User: The chemical problem here is a mixed surface. One strand of the target offers backbone hydrogen-bonding groups flanked by greasy side chains, while the helix residues beside it are largely polar. A binder has to satisfy both. The target is the bacterial O-methyltransferase MSMEG_5073, and the binder is a nanobody, numbered sequentially along its chain.
Target sequence: MQHAWQEVDEYLERCLACQDDNLTQTLALNAERGLPAFDVSPLQGQFLTLMAQISGARRVLEIGTLGGFSTQYLARALPEDGRVVTLEKEPANAAVAQENLQRAGLLDRVSIVVGAAAQTLPTLQSQPPFDLTFIDADKQNSLLYLQWAIKLSRTAA
Starting nanobody: QVQLVESGGGSVQPGESLRLSCQASGRISSNMYFAWYRQAPGKQRELVARIGTEPHDHYGDSAWGRFTISRDNTRNTVYLQMTSLNVEDTAVYYCNGDEDDPNRGIIMYAYWGRGTQVTVSS

A model of the two together, with the target as the first chain:
């Protein structure tokens, strides 16, 4: 009985192709450059992809880039003209994310905005609204991030 | 780096006009966009107007004909001409600069001034 659930999990990971060579190299580079291992799991990453696809998202806001692991799952879900805007406080993390996104061929779909989110979020008001927001940053500022996510989100038609 | 300094704020009566100035200095990119934002107490900072580098890069006046953004590239100065002011326009007004890099995935930065207070009261 318990082996059936383990086999289902292993089967789903294989069938969904939750991770590939670029994603594996992303985690390797992140570890090599000393980034903390706070990345989502491959199944959680695939969930982000599905959420973006189901919602028909074209513009996605991510708060908390780190090394770009979850960013790749979001960017892959978008149509050719889609965009992920991702906010990262640490320039060193942003540089690693840029390397990872360039290797994955996704850099043309991603804008990395460097700075504290309190300073960078207001500047996004000059852009088209976002269809989906993923918040993966410090919990201390979660209310601020949520308030901005609501303000920057597309109003239901 | 880019430094932004606002001036021209003050207290005025309803119906009066003010012109805000923003002096930009430091390493200013030819592709830099400038904007005015405002923030009333207890509210989030909101975009007022934004201006680009080309004549067609204007992102309309957000005050529906009352506020006009302009720039003087020879003096690296951005203006906000404010007319027909009312009490709801009371806020701290901030100058902003950012680079919109068409070379996809380039790390972008935002620059902010310290703000200038505008108070409209009878």
């Amino acid at each position: 009985m318990q082996h059936a659930w383990q086999e289902v999990d292993e089967y789903l990971e294989r069938c969904l192709a939750c991770q590939d060579d670029n994603l594996t190299q992303t985690l390797a580079l992140n570890a090599e450059r000393g980034l903390p291992a706070f990345d989502v799991s491959p199944l959680q990453g695939q969930f982000l992809t599905l959420m973006a696809q189901i919602s028909g998202a074209r513009r996605v806001l991510e708060i908390g880039t780190l090394g770009g692991f979850s960013t790749q799952y979001l960017a892959r879900a978008l149509p050719e003209d889609g965009r992920v805007v991702t906010l990262e406080k640490e320039p060193a993390n942003a540089a690693v994310a840029q390397e990872n996104l360039q290797r994955a061929g996704l850099l043309d779909r991603v804008s990395i905005v460097v700075g504290a989110a309190a300073q960078t979020l207001p500047t996004l008001q000059s852009q088209p609204p976002f269809d989906l927001t993923f918040i993966d940053a410090d919990k201390q500022n979660s209310l601020l991030y949520l308030q901005w996510a609501i303000k920057l989100s597309r109003t239901a038609a | 780096q880019v430094q932004l300094v606002e001036s021209g704020g003050g207290s005025v009566q309803p119906g009066e006009s003010l012109r805000l100035s923003c002096q930009a200095s430091g390493r200013i990119s030819s592709n830099m966009y400038f904007a005015w934002y405002r923030q009333a107490p207890g509210k989030q900072r909101e975009l007022v107007a934004r201006i680009g580098t080309e004549p067609h890069d204007h992102y309309g006046d957000s005050a529906w004909g009352r506020f006009t953004i302009s720039r003087d590239n020879t003096r690296n100065t951005v203006y906000l001409q404010m007319t027909s002011l009312n009490v709801e326009d009371t806020a701290v007004y901030y100058c902003n600069g950012d680079e919109d890099d068409p070379n996809r995935g380039i790390i972008m930065y935002a620059y902010w001034g310290r703000g200038t207070q505008v108070t409209v009261s009878s």
What holds the starting design in place?

Model: Mostly CDR3, with help from the framework. M108 pairs backbone to backbone with the target's I112 and V114, and I107 and Y109 add nonpolar contact around A94 and V114. From the framework, W112 covers Q119, P122 and T123, while Y37, Q44, R45 and L47 reach P122, W148, Q125 and S126. Everything we discuss is computed: a structure prediction model supplies both the poses and the interface score behind each verdict, and no assay has tested them.

User: Take M108F with A110I, both in CDR3. M108 lies along the strand, and A110 only grazes the target's T123. What happens?

Model: The variant is predicted to bind better, and it becomes the incumbent. F108 keeps the backbone pairing with I112 and V114 and adds contact with S111. I110 now reaches V113, T120 and T123, where A110 had little to offer. Small losses accompany this: I107 leaves V114 and W112 leaves P122. The likely reason is the extra nonpolar surface, though the pair can't be split into separate shares.

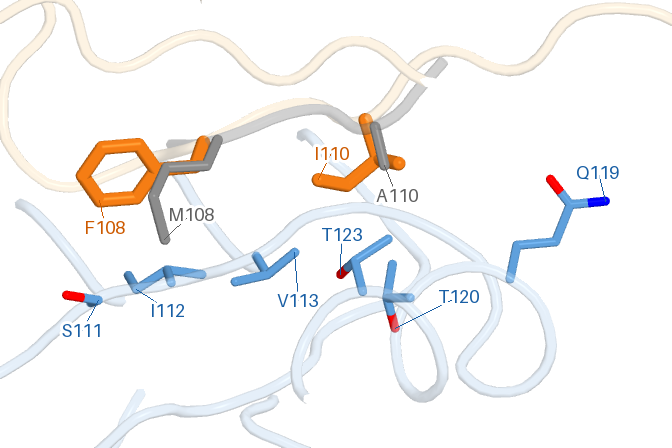
M108F and A110I beside target residues S111, I112, V113, T120 and T123, with the old side chains in gray, the new ones in orange and the target in blue. The close-ups each come from a single predicted structure, whose polar contacts are dashed; only those that persist from model to model count as bonds in the text.

User: Now F108W with I110L. Both stay hydrophobic, but one grows and the other changes shape. Does the site accept them?

Model: It is predicted to bind far worse, so the incumbent stands. The model finds no reliable placement for W108 or L110, which leaves no contacts to compare with those of F108 and I110. One possibility is that the bulkier W108 doesn't fit against the strand, but L110 could equally be at fault.

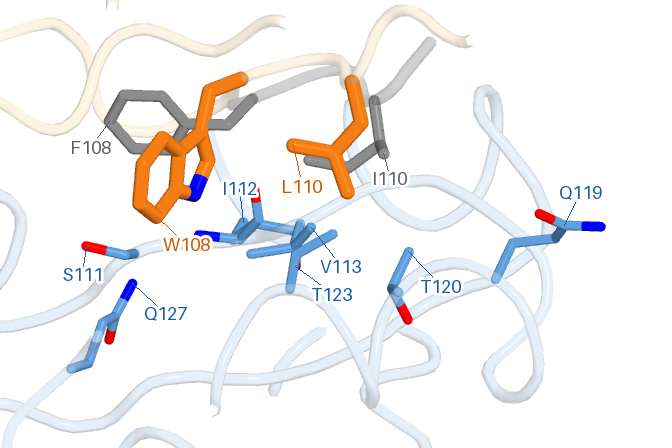
F108W and I110L near target residues S111, I112, V113, T120 and T123.

User: What about G105P with I110R? G105 comes just before the strand-pairing stretch of CDR3 and lies close to the target's Q98. I110 sits among V113, T120 and T123.

Model: A large drop in affinity is expected, and the incumbent is kept. Again the predicted pose is too uncertain to read contacts from. R110 would put a positive charge beside nonpolar V113, a plausible cost. P105 stiffens the loop, and that may matter as much.

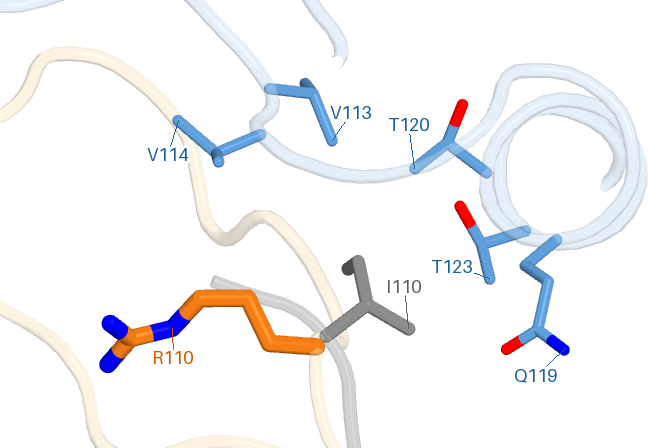
I110R laid onto the incumbent's pose, near target residues V113, V114, Q119, T120 and T123.

User: Next is R50N in CDR2 with I106S in CDR3. R50 is near the target's S126. I106 bonds through its backbone to Q98 and I112, and its side chain lies against Q98, L107, V110 and I112.

Model: This variant is predicted to bind worse, and the incumbent remains. S106 loses both backbone hydrogen bonds and keeps only light contact with Q98, V110, S111 and I112. W112 also gives up its contact with Q119. N50 sits near S126 much as R50 did, so the visible losses are mainly around position 106, where a small polar side chain probably covers too little.

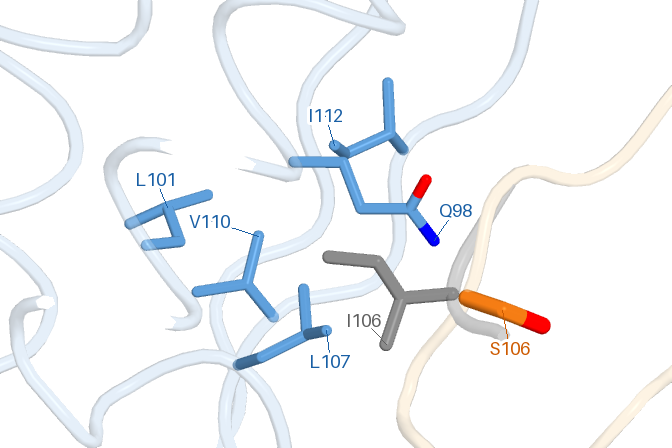
I106S near target residues Q98, L101, L107, V110 and I112.

User: Then H56E in CDR2 with I106N. H56 has no lasting contact with the target, and I106 is the residue we just looked at. Is N106 any different from S106?

Model: Yes, this one is expected to enhance affinity, and it is the new incumbent. N106 gives up the backbone bond to Q98 and some nonpolar contact, but its side chain hydrogen-bonds to the backbone of L107 and V110. It also stays against L107 and keeps the backbone pairing with I112. Those side-chain bonds probably repay the lost greasy contact. E56 touches nothing steadily, so its share is unknown.

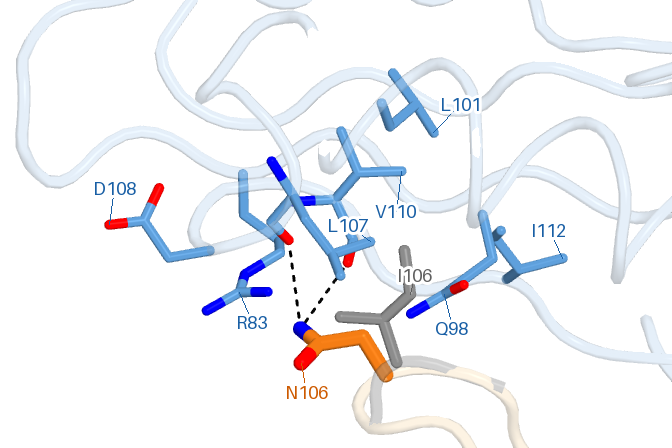
I106N near target residues Q98, L107, V110 and I112.

User: How about R104Y with Y109D, both in CDR3? R104 rests on the target's A95, and Y109 on V114.

Model: The prediction is far worse binding, so nothing carries forward. Neither new residue gets a trustworthy position. D109 would bring a negative charge to nonpolar V114, which may well hurt, but R104 changes at the same time and the blame can't be divided.

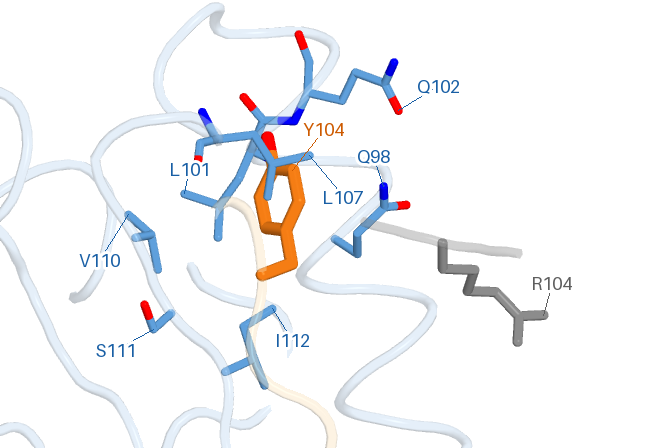
R104Y laid onto the incumbent's pose, near target residues Q98, L101, L107, V110 and I112.

User: Consider a gentler pair, I107V with F108L. I107 touches Q98 and I112, and F108 touches S111 and V113 while pairing with the strand.

Model: Even so, it is predicted to bind worse, and the incumbent holds. V107 keeps both of its neighbors. L108 keeps the strand pairing and V113 but loses S111. Both side chains are smaller, so slightly thinner nonpolar coverage is a reasonable guess at the cause.

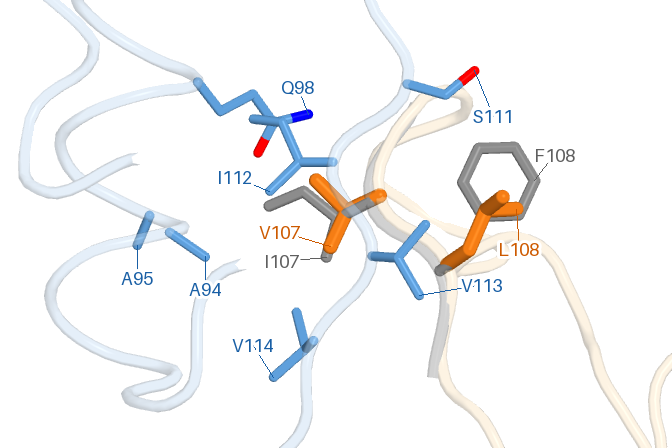
I107V and F108L near target residues A94, Q98, S111, I112, V113 and V114.

User: N31I in CDR1 and D98E early in CDR3 are both away from the target, with no steady contact. Can they matter?

Model: According to the model they can: the variant is predicted to bind better and becomes the incumbent. The contacts don't explain it. I31 and E98 still touch nothing steadily, and the only listed change is that F108 loses V113.

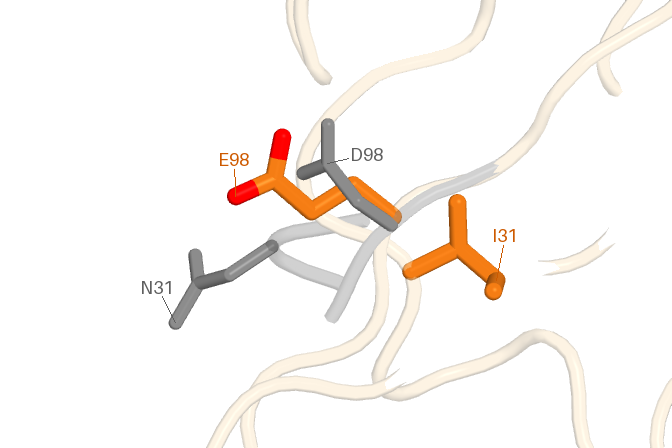
N31I and D98E, with no target residue close enough to be drawn.

User: Try F108I with I110P. F108 now contacts S111, and I110 still contacts V113, T120 and T123.

Model: Affinity is expected to fall, so the incumbent is unchanged. I108 keeps the backbone pairing and trades S111 for V113. P110 holds V113 and T120 but drops T123. The smaller reach of P110 may contribute, though this pair alone can't show which mutation costs more.

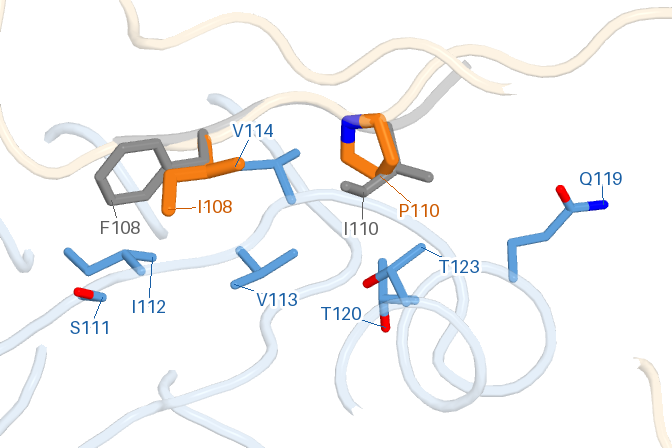
F108I and I110P near target residues S111, I112, V113, V114, T120 and T123.

User: And F108I again, this time with P102S, a CDR3 position that has no steady contact?

Model: Predicted affinity is about the same, so the incumbent is retained. I108 again swaps S111 for V113 while pairing with I112 and V114. G105 gains a backbone hydrogen bond to S111, but R104 loses A95 and I107 loses A94. These gains and losses may roughly cancel. F108I at least need not be costly in this pairing.

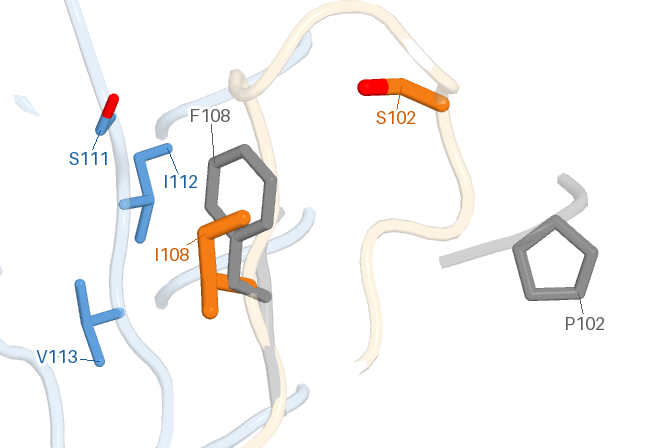
F108I and P102S, with target residues S111, I112 and V113.

User: N96L with Y109A puts a greasy residue near T123 and removes the ring beside V114. What does the model say?

Model: It says far worse binding, and the incumbent stays. L96 does gain contact with T123, but A109 scarcely reaches V114. Contacts also vanish elsewhere: R50 with S126, R104 with A95, and I110 with V113. Losing the large Y109 side chain probably hurts, although N96L may share the blame.

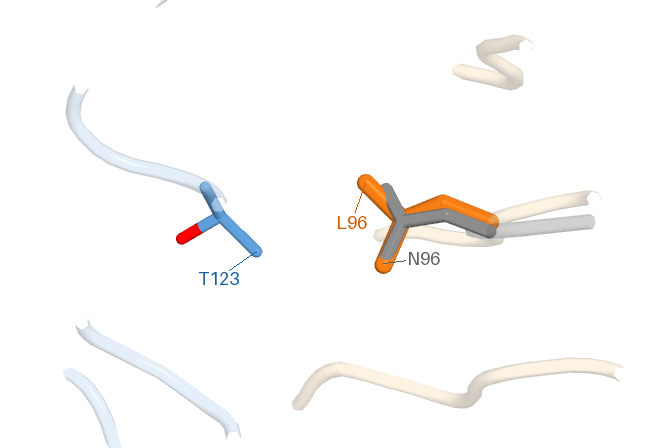
N96L beside target residue T123.

User: What of R50S with I107H? R50 lies on S126, and I107 on A94, Q98 and I112.

Model: Binding is predicted to be far worse, and the incumbent survives. Neither S50 nor H107 is placed with confidence. H107 is more polar than I107 and would face A94 and I112, a likely mismatch, but R50S also removes a long, charged side chain.

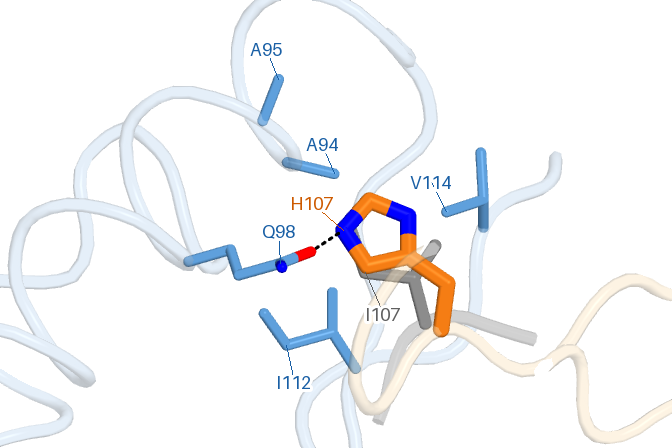
I107H near target residues A94, A95, Q98, I112 and V114.

User: Could I110E, with R104Y, use the polar T120 and T123 instead of V113?

Model: Only in part: a large loss of affinity is expected, and the incumbent stands. E110 hydrogen-bonds to T123 but gives up V113 and T120. Y104 keeps A95 and adds Q98, so contact at that position isn't what is missing. A charge in a partly greasy pocket is a sensible suspect.

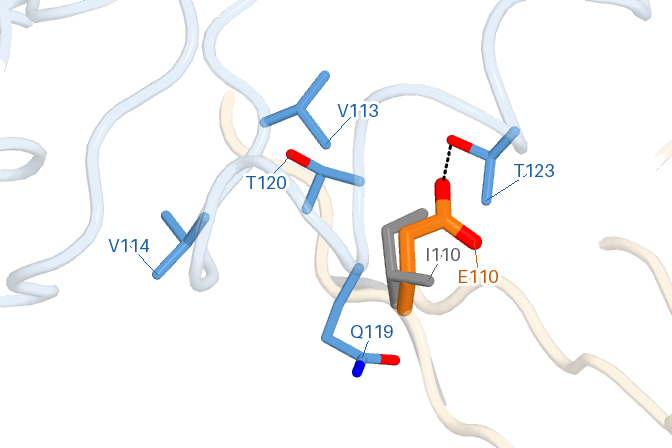
I110E near target residues V113, V114, Q119, T120 and T123.

User: Then I110V, a slight trim, with H58K in CDR2, where H58 has no steady contact?

Model: The predicted affinity hardly moves, so the incumbent is kept. V110 holds T120 and T123 but not V113, and K58 makes no steady contact. V110 is still nonpolar and similar in shape to I110, which may be why little changes.

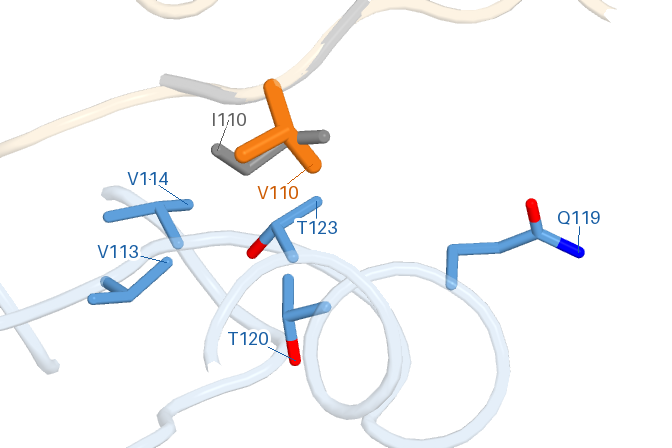
I110V near target residues V113, V114, Q119, T120 and T123.

User: N106W with Y109H changes the residue bonded to V110 and the one resting on V114. Does a large ring at 106 pay off?

Model: No, the variant is predicted to bind far worse, and the incumbent remains. No dependable pose emerges for either residue. W106 can't reproduce the hydrogen bonding of the N106 side chain amide, a probable loss, but Y109H may be just as harmful.

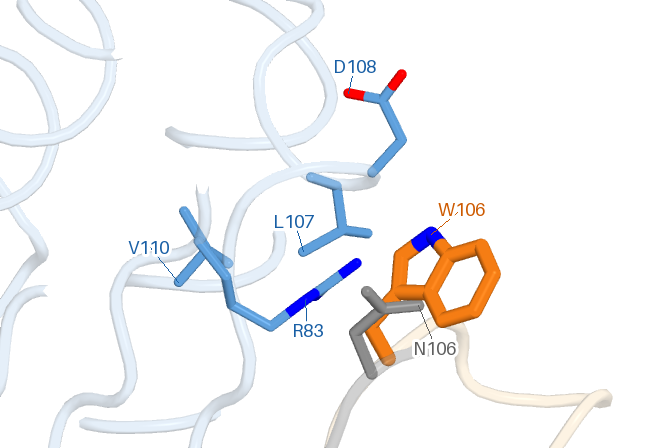
N106W near target residues R83, L107, D108 and V110.

User: Y109F removes only a hydroxyl. Paired with N96W, how does it do?

Model: Far worse, by prediction, so the incumbent is unchanged. F109 still rests on V114 and W96 gains T123, yet R104 loses A95, I107 loses A94 and I110 loses T123. The bulk of W96 may disturb its neighbors, but the contacts don't settle which mutation is responsible.

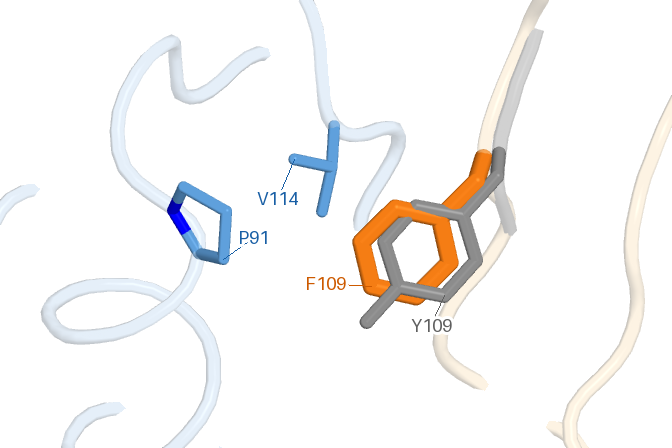
Y109F near target residues P91 and V114.

User: Last, R104Q with I110K. Can K110 reach the threonines while its chain covers V113?

Model: It partly does, but binding is still predicted to be far worse, and the incumbent stays. K110 touches V113 and hydrogen-bonds to T123, losing T120. Q104 gains a backbone bond to Q98 but leaves A95. Q44 picks up K151, while R50 loses S126 and W112 loses a hydrogen bond to Q119. The charge on K110 is a likely cost, with R104Q a possible accomplice.

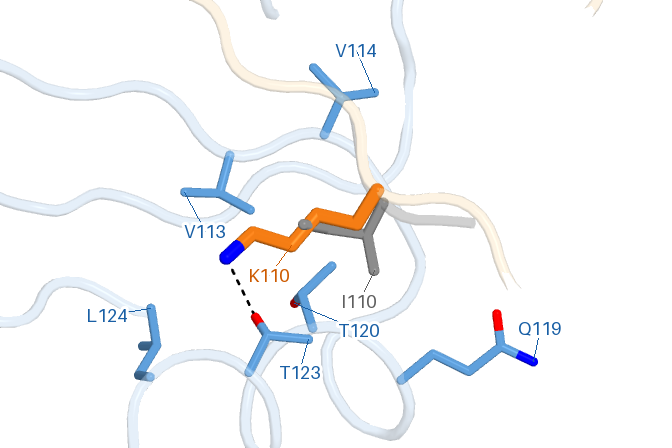
I110K near target residues V113, V114, Q119, T120 and T123.

User: Which design is best overall, and what does this site want from a binder?

Model: The best is the incumbent set by N31I and D98E, which also carries M108F, A110I, H56E and I106N. It is predicted to bind far better than the starting design.
Final nanobody: QVQLVESGGGSVQPGESLRLSCQASGRISSIMYFAWYRQAPGKQRELVARIGTEPEDHYGDSAWGRFTISRDNTRNTVYLQMTSLNVEDTAVYYCNGEEDDPNRGNIFYIYWGRGTQVTVSS

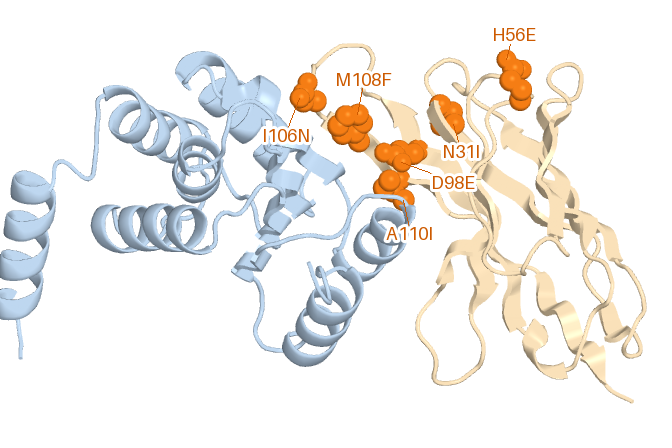
The whole final complex, with the target in pale blue, the binder in pale orange and the side chains that differ from the start as orange spheres.

The predictions favor a CDR3 that pairs with the strand through its backbone at 106 and 108 and fills the space around it with well-chosen side chains. At 110, they favor a branched nonpolar residue: I works, V does about as well, and P, L and the charged R, E and K all appear in poorer variants, each with a partner mutation. At 106, N suits the exposed backbone of L107 and V110, while S and W fare poorly in their pairs. At 108, F is a good choice and I may match it; L and W come out behind in combination.

I107 is best left as a nonpolar residue against A94, Q98 and I112, since V and H both appear in losing pairs. Keeping Y109 on V114 and R104 on A95 is also the safer course: every variant that changes either is predicted to be far worse, though none tests either alone. R50, near S126, deserves similar caution. The framework contacts, especially W112 on Q119, P122 and T123, are worth preserving, though no mutation tests them directly. Above all, avoid putting charge against V113, and don't assume that a new hydrogen bond repays lost nonpolar contact. The gain with N31I and D98E is a reminder that contacts don't explain everything.